User: Here is the target, the bacterial protein TsaB: MNFISIDAVTEKSNISLFINNKCVSEYNDCKNSSHLPAAIKLCMQKNNLNLKELDYIAVTIGPGSYTGIRVGLSISQGIAYSLSIPIVPINTMDFLFCSSALIGDEDKIIGFPSYGNKLIYFSVINGVRSENKVVDVKLLKDKRIYGAHLDRFDKVINYKEIDISSKLIGIYSIENYSELSTNEMSKVAPVYLDLYGVQIND
And here is the starting nanobody: EVKLVESGGGLVQPGGSLRLSCAASGSTDDIYVMGWYRQTPGKQRDLVADIKLFGKRTYGDSVKGRFTISRDNTKNTVYLQMNSLKPEDTAVYYCYGKELDGSEYWGQGTQVTVSS

Predicted complex (target, then binder):
Amino acid sequence: MNFISIDAVTEKSNISLFINNKCVSEYNDCKNSSHLPAAIKLCMQKNNLNLKELDYIAVTIGPGSYTGIRVGLSISQGIAYSLSIPIVPINTMDFLFCSSALIGDEDKIIGFPSYGNKLIYFSVINGVRSENKVVDVKLLKDKRIYGAHLDRFDKVINYKEIDISSKLIGIYSIENYSELSTNEMSKVAPVYLDLYGVQIND
Amino acid sequence: EVKLVESGGGLVQPGGSLRLSCAASGSTDDIYVMGWYRQTPGKQRDLVADIKLFGKRTYGDSVKGRFTISRDNTKNTVYLQMNSLKPEDTAVYYCYGKELDGSEYWGQGTQVTVSS
């Protein structure tokens, strides 16, 4: 399948183009989400691929940067609607869980930044994932935390990085296509860290 | 080039357990699927189990509930925990790897024998 994979977890979006399930181009220089349509056009033109040849779009839906997630999802929905193709919405914490399950057999704490000095986290104990929690990072002092984008907390926690990239998001979408793909683009909503207690969709 | 090195085969009694390991070396960054096939004489290789880069697992019908595949991407290693072994599990077990581009890699095989 041919598809675009969008990592919009941060303000600096990045994309990968896949042709026949192979990553043929990565664009990592989106300085902000306003450059995302141009980056998509550039990747498509560089590889001589028409938009009409896309089979789906994979996109991160959060948690993550409020602006990044909203813009990335909106662009994905617009393209997918105009082409009558599905999207593959990808939850950031689900991605991190699946990635962490293959870093060894030990119990883990998986984290991702929230706002301020807080992070969202869950535990994996005997392969079983806990519910997500949001705590002040000081309550996790000196704990080994696997995750992404936790660099600003390096002096408080023992941070072990898990890679996130548009290439890895794309591979994840291939593996999970049958479970995650949807033609109901208007029902896909962002996952916001700051909206706990508020229903996001219907 | 990817090289697959198997270990952990041998002789075991019925009802026993065995753990196979397979380490990948070389240009391993593009290996999407790792797993195990087995072959008895005169038959084709049958899927025992595989595991994808993000943990999706597939098992052959005859081993479901008895065998567990796991993968450690930091070591480029796949493991097969074989419990409740039966004489029909006797075969040569081959480590298997596949890239997204369709390139396939095979280990040299390790004998597993389940006999009294």
């Amino acid at each position: 399948m041919n598809f675009i994979s969008i990592d919009a977890v941060t303000e600096k979006s990045n994309i990968s183009l896949f042709i026949n399930n192979k990553c043929v181009s990565e664009y990592n220089d989106c300085k902000n989400s306003s450059h995302l349509p141009a980056a998509i056009k550039l990747c498509m033109q560089k590889n001589n691929l028409n938009l009409k040849e896309l089979d789906y779009i994979a996109v991160t839906i959060g948690p993550g940067s409020y602006t990044g997630i909203r813009v990335g999802l909106s662009i994905s929905q617009g393209i997918a609607y105009s082409l009558s193709i599905p999207i593959v919405p990808i939850n950031t914490m689900d991605f991190l869980f699946c990635s962490s399950a293959l870093i060894g057999d030990e119990d883990k704490i998986i984290g991702f930044p929230s706002y301020g000095n807080k992070l969202i986290y869950f535990s994996v104990i005997n392969g079983v994932r806990s519910e997500n929690k949001v705590v002040d990072v000081k309550l996790l002092k000196d704990k080994r935390i696997y995750g992404a984008h936790l660099d600003r907390f390096d002096k408080v926690i023992n941070y072990k990085e898990i890679d996130i990239s548009s290439k890895l998001i794309g591979i994840y979408s291939i593996e999970n296509y049958s479970e995650l793909s949807t033609n109901e683009m208007s029902k896909v909503a962002p996952v916001y860290l700051d909206l706990y207690g508020v229903q996001i969709n219907d | 080039e990817v090289k697959l090195v198997e270990s952990g085969g041998g002789l075991v009694q019925p009802g026993g357990s065995l753990r196979l390991s397979c380490a990948a070396s070389g240009s391993t960054d593009d290996i999407y699927v790792m797993g195990w096939y087995r072959q008895t004489p005169g038959k084709q290789r049958d899927l025992v189990a595989d595991i994808k880069l993000f943990g999706k697992r597939t098992y052959g019908d005859s081993v479901k509930g008895r065998f567990t595949i796991s993968r450690d991407n930091t070591k480029n290693t796949v493991y097969l925990q074989m419990n409740s072994l039966k004489p029909e599990d006797t075969a040569v077990y081959y480590c298997y790897g596949k890239e997204l581009d369709g390139s396939e890699y095979w280990g040299q095989g390790t004998q597993v024998t389940v006999s009294s």
Where do they meet?

Advisor: On a mostly helical surface. With both chains numbered sequentially, the nanobody's CDR2 lies against the target stretch from Leu168 to Asn176, its Phe54 also reaching target Phe95 and Cys98. CDR1 and CDR3 touch target Ile171, and the framework meets target Leu102. None of these binders has been made or assayed, so structures and outcomes alike are predictions. Each candidate is compared with the template, the best design so far.

User: What do F54A and K56S do together in CDR2?

Advisor: They are predicted to strengthen binding, and this candidate becomes the template. Ala54 gives up much of the ring's reach but still touches target Ile171 and Tyr172. Ser56 trades the lysine's salt bridge with target Glu179 for side-chain hydrogen bonds to Glu175 and Asn176. The nanobody shifts: its Arg19 pairs with target Asp105 and its Ile51 meets Ala101, while its Asp30 leaves Lys167. Smaller side chains may let the loop settle better, though neither substitution can be credited alone.

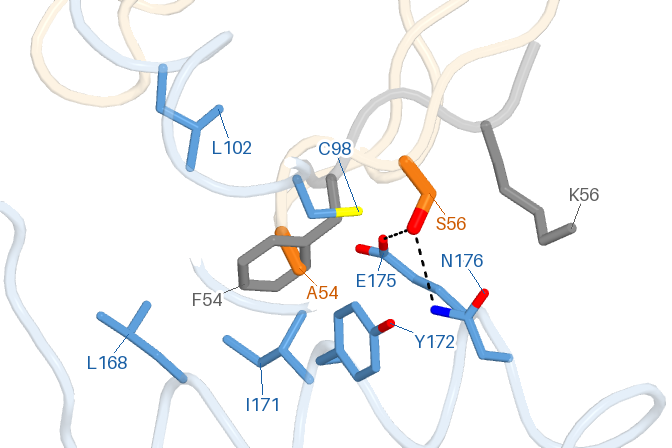
F54A and K56S near target Ile171, Tyr172, Glu175 and Asn176, with old side chains gray, new ones orange and target residues blue. The close-ups each come from a single predicted structure, whose polar contacts are dashed; the text follows the consensus of the predictions, so the two can differ.

User: What about I51Y with A54M, also in CDR2?

Advisor: Computed binding goes down sharply, and no reliable pose emerges. In the template, Ile51 rests against target Ala101, and Ala54 against Ile171 and Tyr172. Both replacements are bigger, so crowding is plausible, but either could be responsible.

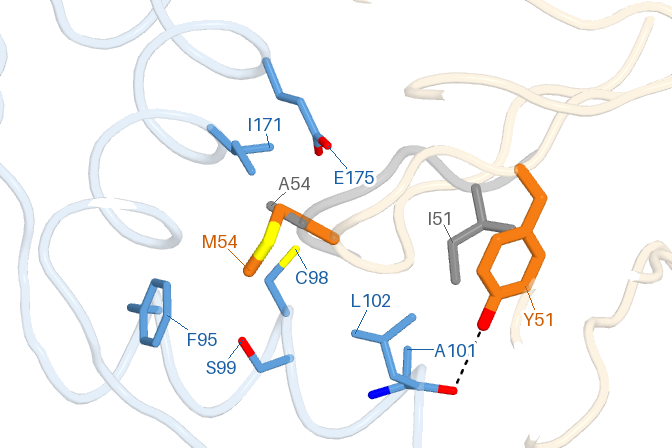
I51Y and A54M, with target Cys98, Ala101, Leu102 and Ile171.

User: And G55P, in the same loop?

Advisor: It is expected to reduce affinity greatly. Gly55 only grazes target Cys98, Ala101, Leu102 and Glu175, yet with proline the complex cannot be placed with confidence. The loop may need glycine's backbone freedom, or the space left by having no side chain.

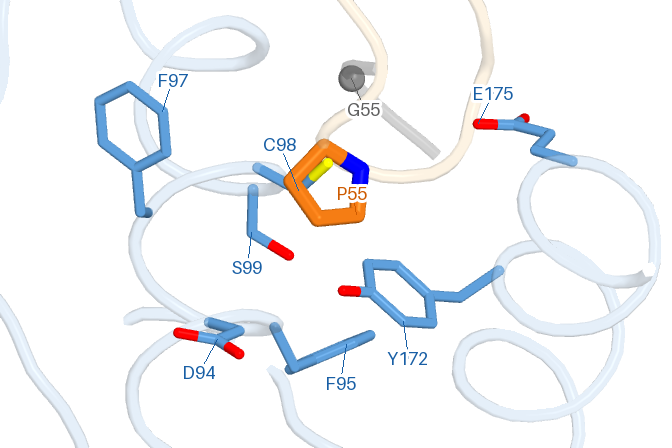
G55P laid onto the template's pose, near target Phe97, Cys98, Tyr172 and Glu175.

User: How does Y32F in CDR1 fare?

Advisor: Predicted affinity rises, so the template now carries Phe32 along with Ala54 and Ser56. Either ring lies against target Ile174 and Glu175, so the contacts do not explain the gain. Possibly the tyrosine hydroxyl pays a cost for leaving water without finding a partner.

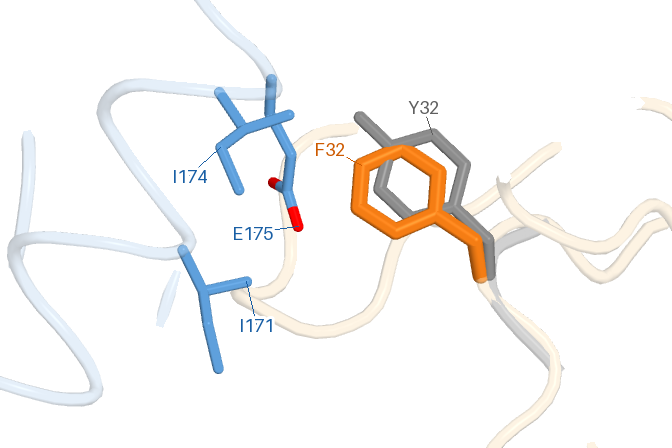
Y32F beside target Ile171, Ile174 and Glu175.

User: What happens with G55Y?

Advisor: This substitution is predicted to be very harmful. Glycine's light contacts give way to a model with no dependable pose. Tyrosine and proline are very different, which suggests that what matters here is glycine's small size or flexibility.

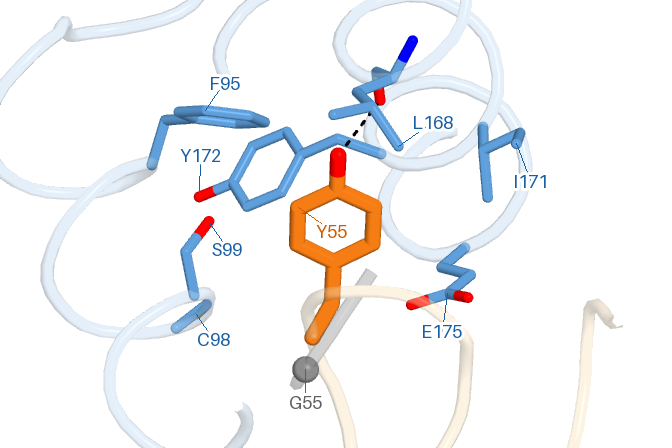
G55Y, with target Phe95, Cys98, Ile171, Tyr172 and Glu175.

User: Suppose CDR2 takes A54R and S56L.

Advisor: Predicted affinity falls steeply. Arg54 reaches further than alanine, touching target Phe95 and Leu168 and hydrogen bonding to Ser99. But Leu56 loses serine's hydrogen bonds to target Glu175 and Asn176, and the nanobody's Arg57 lets go of the backbone of target Phe97 and Cys98. The added contacts apparently do not make up for those losses.

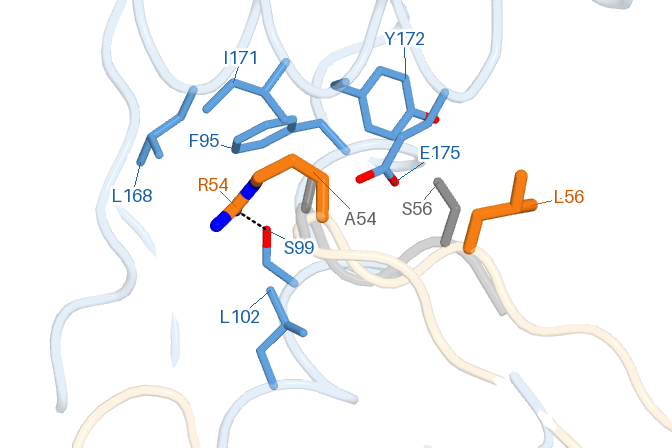
A54R and S56L among target Phe95, Ser99, Leu168, Tyr172 and Glu175.

User: How about I51M in CDR2 with L100Y in CDR3?

Advisor: The pair is predicted to weaken binding considerably. Met51 adds target Leu102 to the Ala101 contact, and Tyr100 presses against target Asn21 and Ile174, which leucine only brushes. Meanwhile the nanobody's Phe32 loses Ile174, and its Ser56 loses some of its hold on Glu175. The new side chains may gain ground at their neighbors' expense.

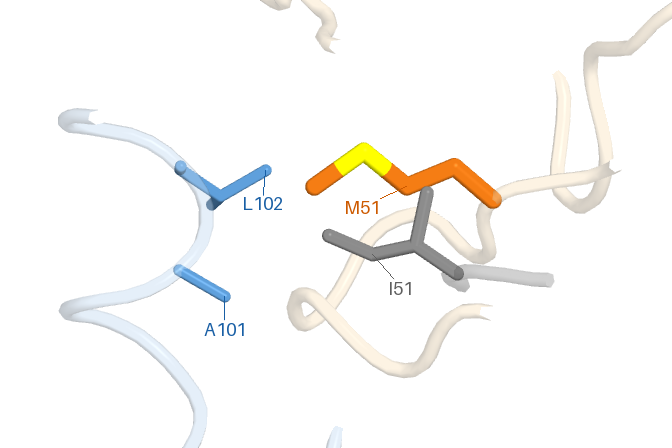
I51M next to target Ala101 and Leu102.

User: What if A54F and S56K restore the starting CDR2?

Advisor: Computed binding drops a long way. Phe54 again spreads over target Phe95, Cys98 and Leu168, and Lys56 regains its salt bridge with Glu179. The pose moves, however, breaking the bridge from nanobody Arg19 to target Asp105 and pulling nanobody Arg57 off Phe97. This mirrors the first candidate and suggests that the seating of the whole nanobody matters more than how much one residue touches.

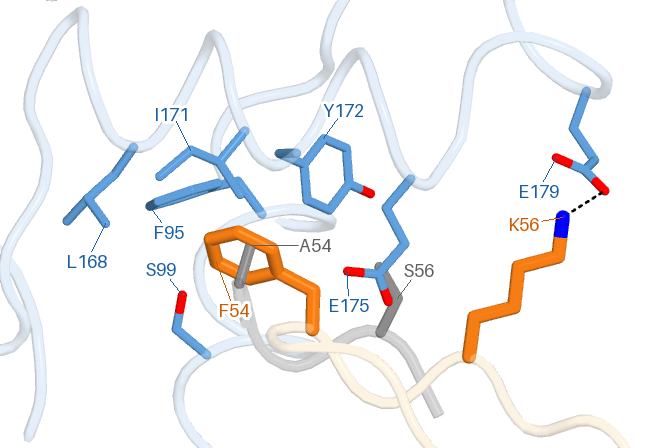
A54F and S56K, with target Phe95, Leu168, Tyr172, Glu175 and Glu179.

User: What does L53Y do in that loop?

Advisor: It is expected to reduce affinity. Tyr53 keeps leucine's backbone hydrogen bond to target Glu175 and adds a contact with Ile171. No contact is lost, so the cause is unclear; the ring may simply fit the loop less comfortably.

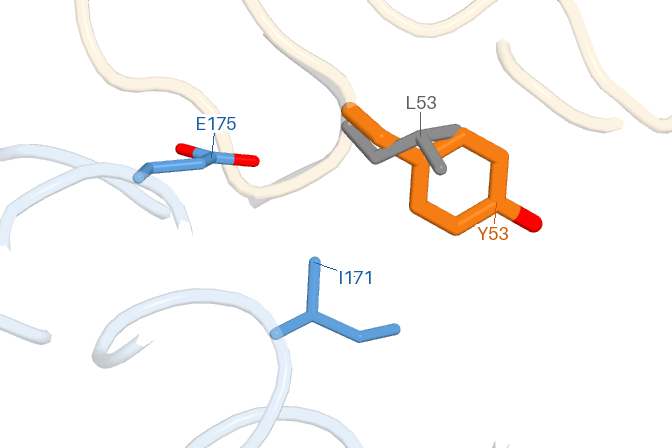
L53Y near target Ile171 and Glu175.

User: And A54R together with R57K, both in CDR2?

Advisor: Predicted affinity plunges, and the pose becomes uncertain. The template's Arg57 lies along target Phe97 and Ala101, hydrogen bonding to the backbone of Phe97 and Cys98. Lysine keeps the charge but lacks the flat guanidinium group that can donate in several directions. Arg54 also adds bulk in place of alanine, so the blame cannot be divided.

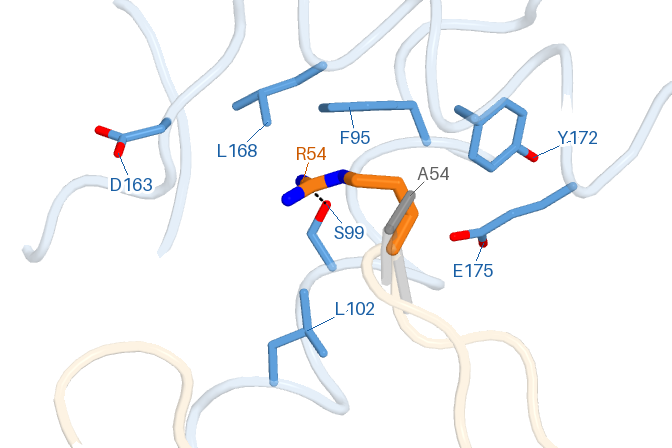
A54R, with target Phe95, Ser99, Leu168, Tyr172 and Glu175.

User: What about S56T alone?

Advisor: It is predicted to be harmless, with no real gain, so the template keeps serine. Thr56 makes the same hydrogen bonds to target Glu175 and Asn176. The hydroxyl is preserved, and there seems to be room for the extra methyl group.

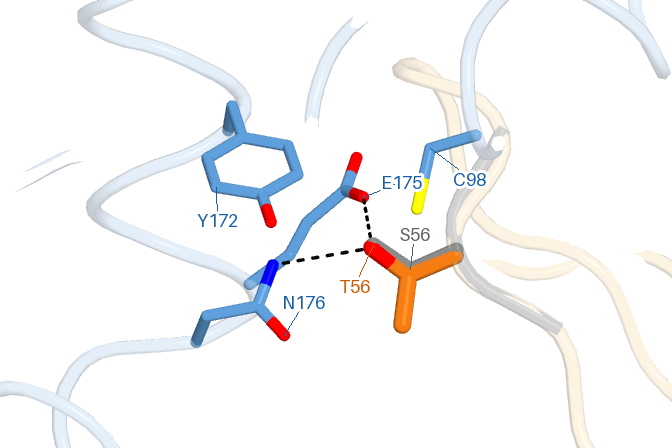
S56T beside target Cys98, Tyr172, Glu175 and Asn176.

User: How do S56G and Y59N in CDR2 compare with the template?

Advisor: Computed binding goes down. Gly56 has no hydroxyl to offer and only skims target Cys98 and Glu175. Asn59 loses tyrosine's faint touch on target Gly127. Nanobody Gly65 and Thr68 pick up contacts with target Asn126, but these seem not to repay the lost hydrogen bonds.

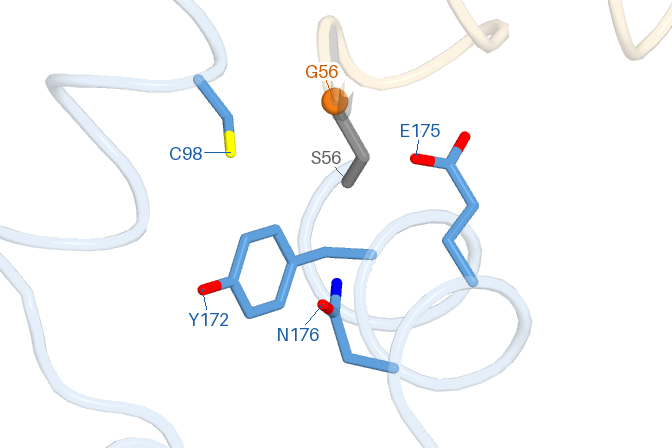
S56G near target Cys98, Glu175 and Asn176.

User: What comes of I51L with R57K?

Advisor: Together they are predicted to be strongly harmful. Leu51 touches target Leu102 instead of Ala101, and Lys57 makes none of arginine's hydrogen bonds to Phe97 and Cys98. The framework finds new backbone bonds, including from its Arg71 to target Ile103 and Gly104, but nanobody Phe32 loses Ile174 and Glu175. Even conservative substitutions appear able to unseat this interface.

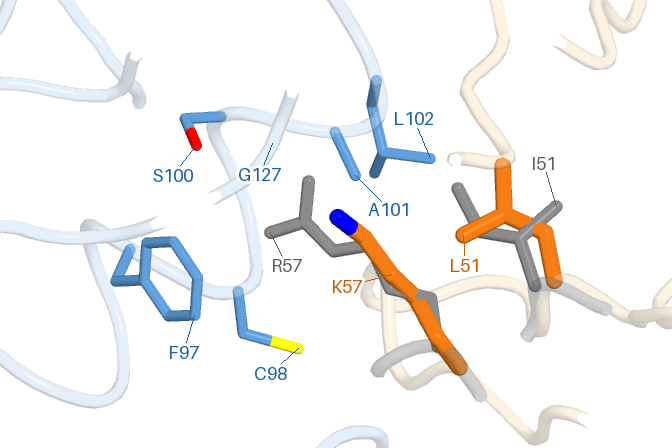
I51L and R57K, with target Phe97, Cys98, Ala101, Leu102 and Gly127.

User: And S56D in CDR2 with L100T in CDR3?

Advisor: They are expected to reduce affinity substantially. Asp56 still hydrogen bonds to target Asn176, but it puts a negative charge beside Glu175, where serine made hydrogen bonds. Nanobody Arg57 also loses its bond to target Cys98. Thr100 just brushes target Lys22, replacing leucine's equally faint contacts. Repulsion is the likelier cause, though it is not isolated.

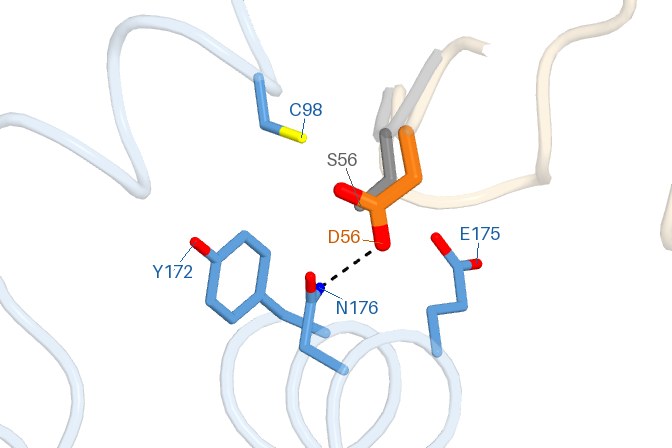
S56D next to target Cys98, Glu175 and Asn176.

User: What about F32N in CDR1 with S56L?

Advisor: Predicted affinity falls. Asn32 loses the ring's contact with target Ile174 and scarcely reaches Glu175. Leu56 makes none of serine's hydrogen bonds, and the bond from nanobody Arg57 to target Cys98 disappears again. Lost nonpolar surface at one position and lost polar bonds at the other could both contribute.

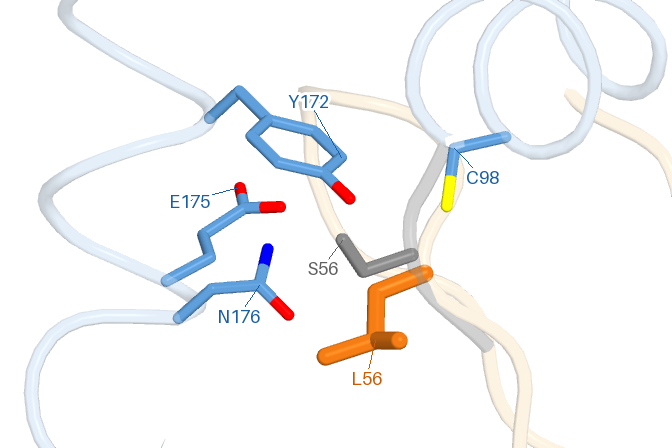
S56L, with target Cys98, Tyr172, Glu175 and Asn176.

User: And if S56L is paired with K52G in CDR2?

Advisor: That is predicted to weaken binding. Gly52 gives up the lysine's close contact with target Glu175. Leu56 keeps the backbone hydrogen bond to Glu175 but cannot make serine's side-chain bonds. Nanobody Thr68 gains a bond to target Asn126, while Arg57 loses Cys98, as in every candidate with Leu56. That recurrence suggests leucine disturbs its neighbor.

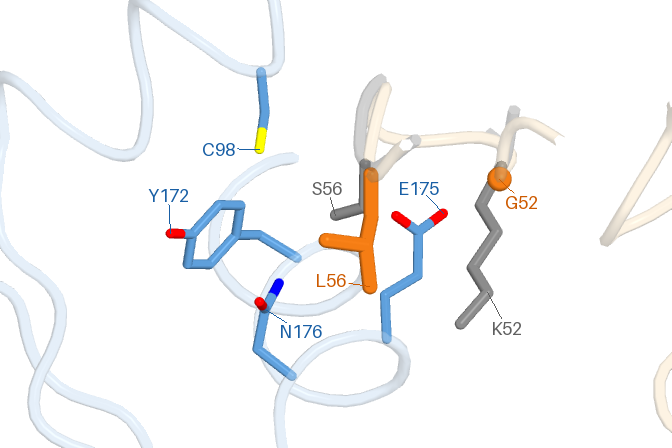
K52G and S56L near target Cys98, Tyr172, Glu175 and Asn176.

User: What do K52N and A54R do?

Advisor: Computed binding goes down heavily, with no trustworthy pose to inspect. Asn52 removes a long, positive side chain from beside target Glu175, and Arg54 puts bulk where alanine sat against Ile171 and Tyr172. Every candidate with Arg54 scores a large predicted loss, although each carries another substitution too.

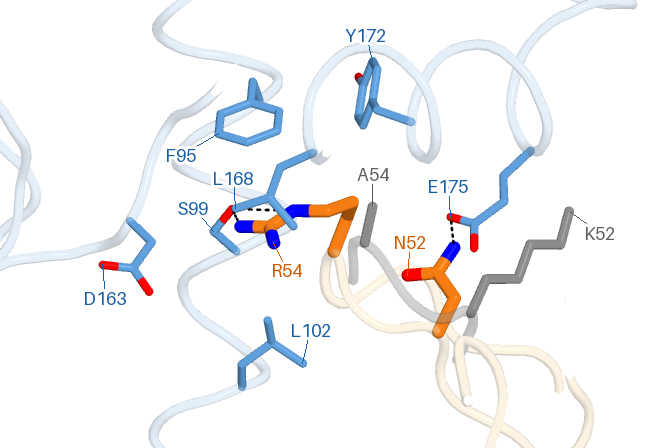
K52N and A54R, with target Phe95, Ser99, Leu168, Tyr172 and Glu175.

User: Which design comes out best overall?

Advisor: The one carrying Y32F, F54A and K56S, which has a confidently modelled interface and is predicted to bind far better than the start: EVKLVESGGGLVQPGGSLRLSCAASGSTDDIFVMGWYRQTPGKQRDLVADIKLAGSRTYGDSVKGRFTISRDNTKNTVYLQMNSLKPEDTAVYYCYGKELDGSEYWGQGTQVTVSS

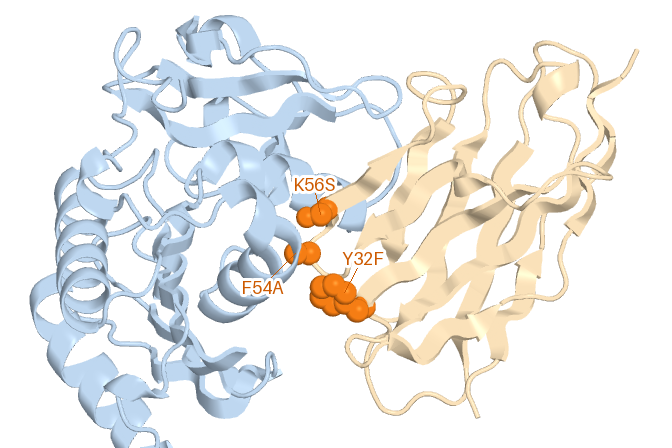
The final complex, with the target pale blue, the nanobody pale orange and the side chains that differ from the start as orange spheres.

User: So what does this target want from a binder?

Advisor: The predictions favor a compact CDR2 gathered around target Glu175, which hydrogen bonds to the nanobody backbone at positions 53, 54 and 56. They favor alanine at 54 against target Ile171 and Tyr172, glycine at 55, and serine or threonine at 56 to bond with Glu175 and Asn176. Leucine does better than tyrosine at 53, and Lys52 rests against Glu175. In CDR1, phenylalanine at 32 suits target Ile174.

On the neighboring helix, they favor nanobody Arg57 for bonding to the backbone of target Phe97 and Cys98, and Ile51 against Ala101. The framework completes the interface: its Arg19 pairs with target Asp105, its Thr68 and Ser70 lie against that same residue, and its Arg71 makes a backbone bond with Ala101.

They disfavor replacing Gly55, enlarging position 54, putting leucine or a charge at 56, and substituting Ile51 or Arg57. Of these, only the Gly55 lesson rests on single substitutions; the others are inferred from pairs. Extra contacts repeatedly come with lower predicted affinity, especially when the bonds made by nanobody Ser56 and Arg57 are lost.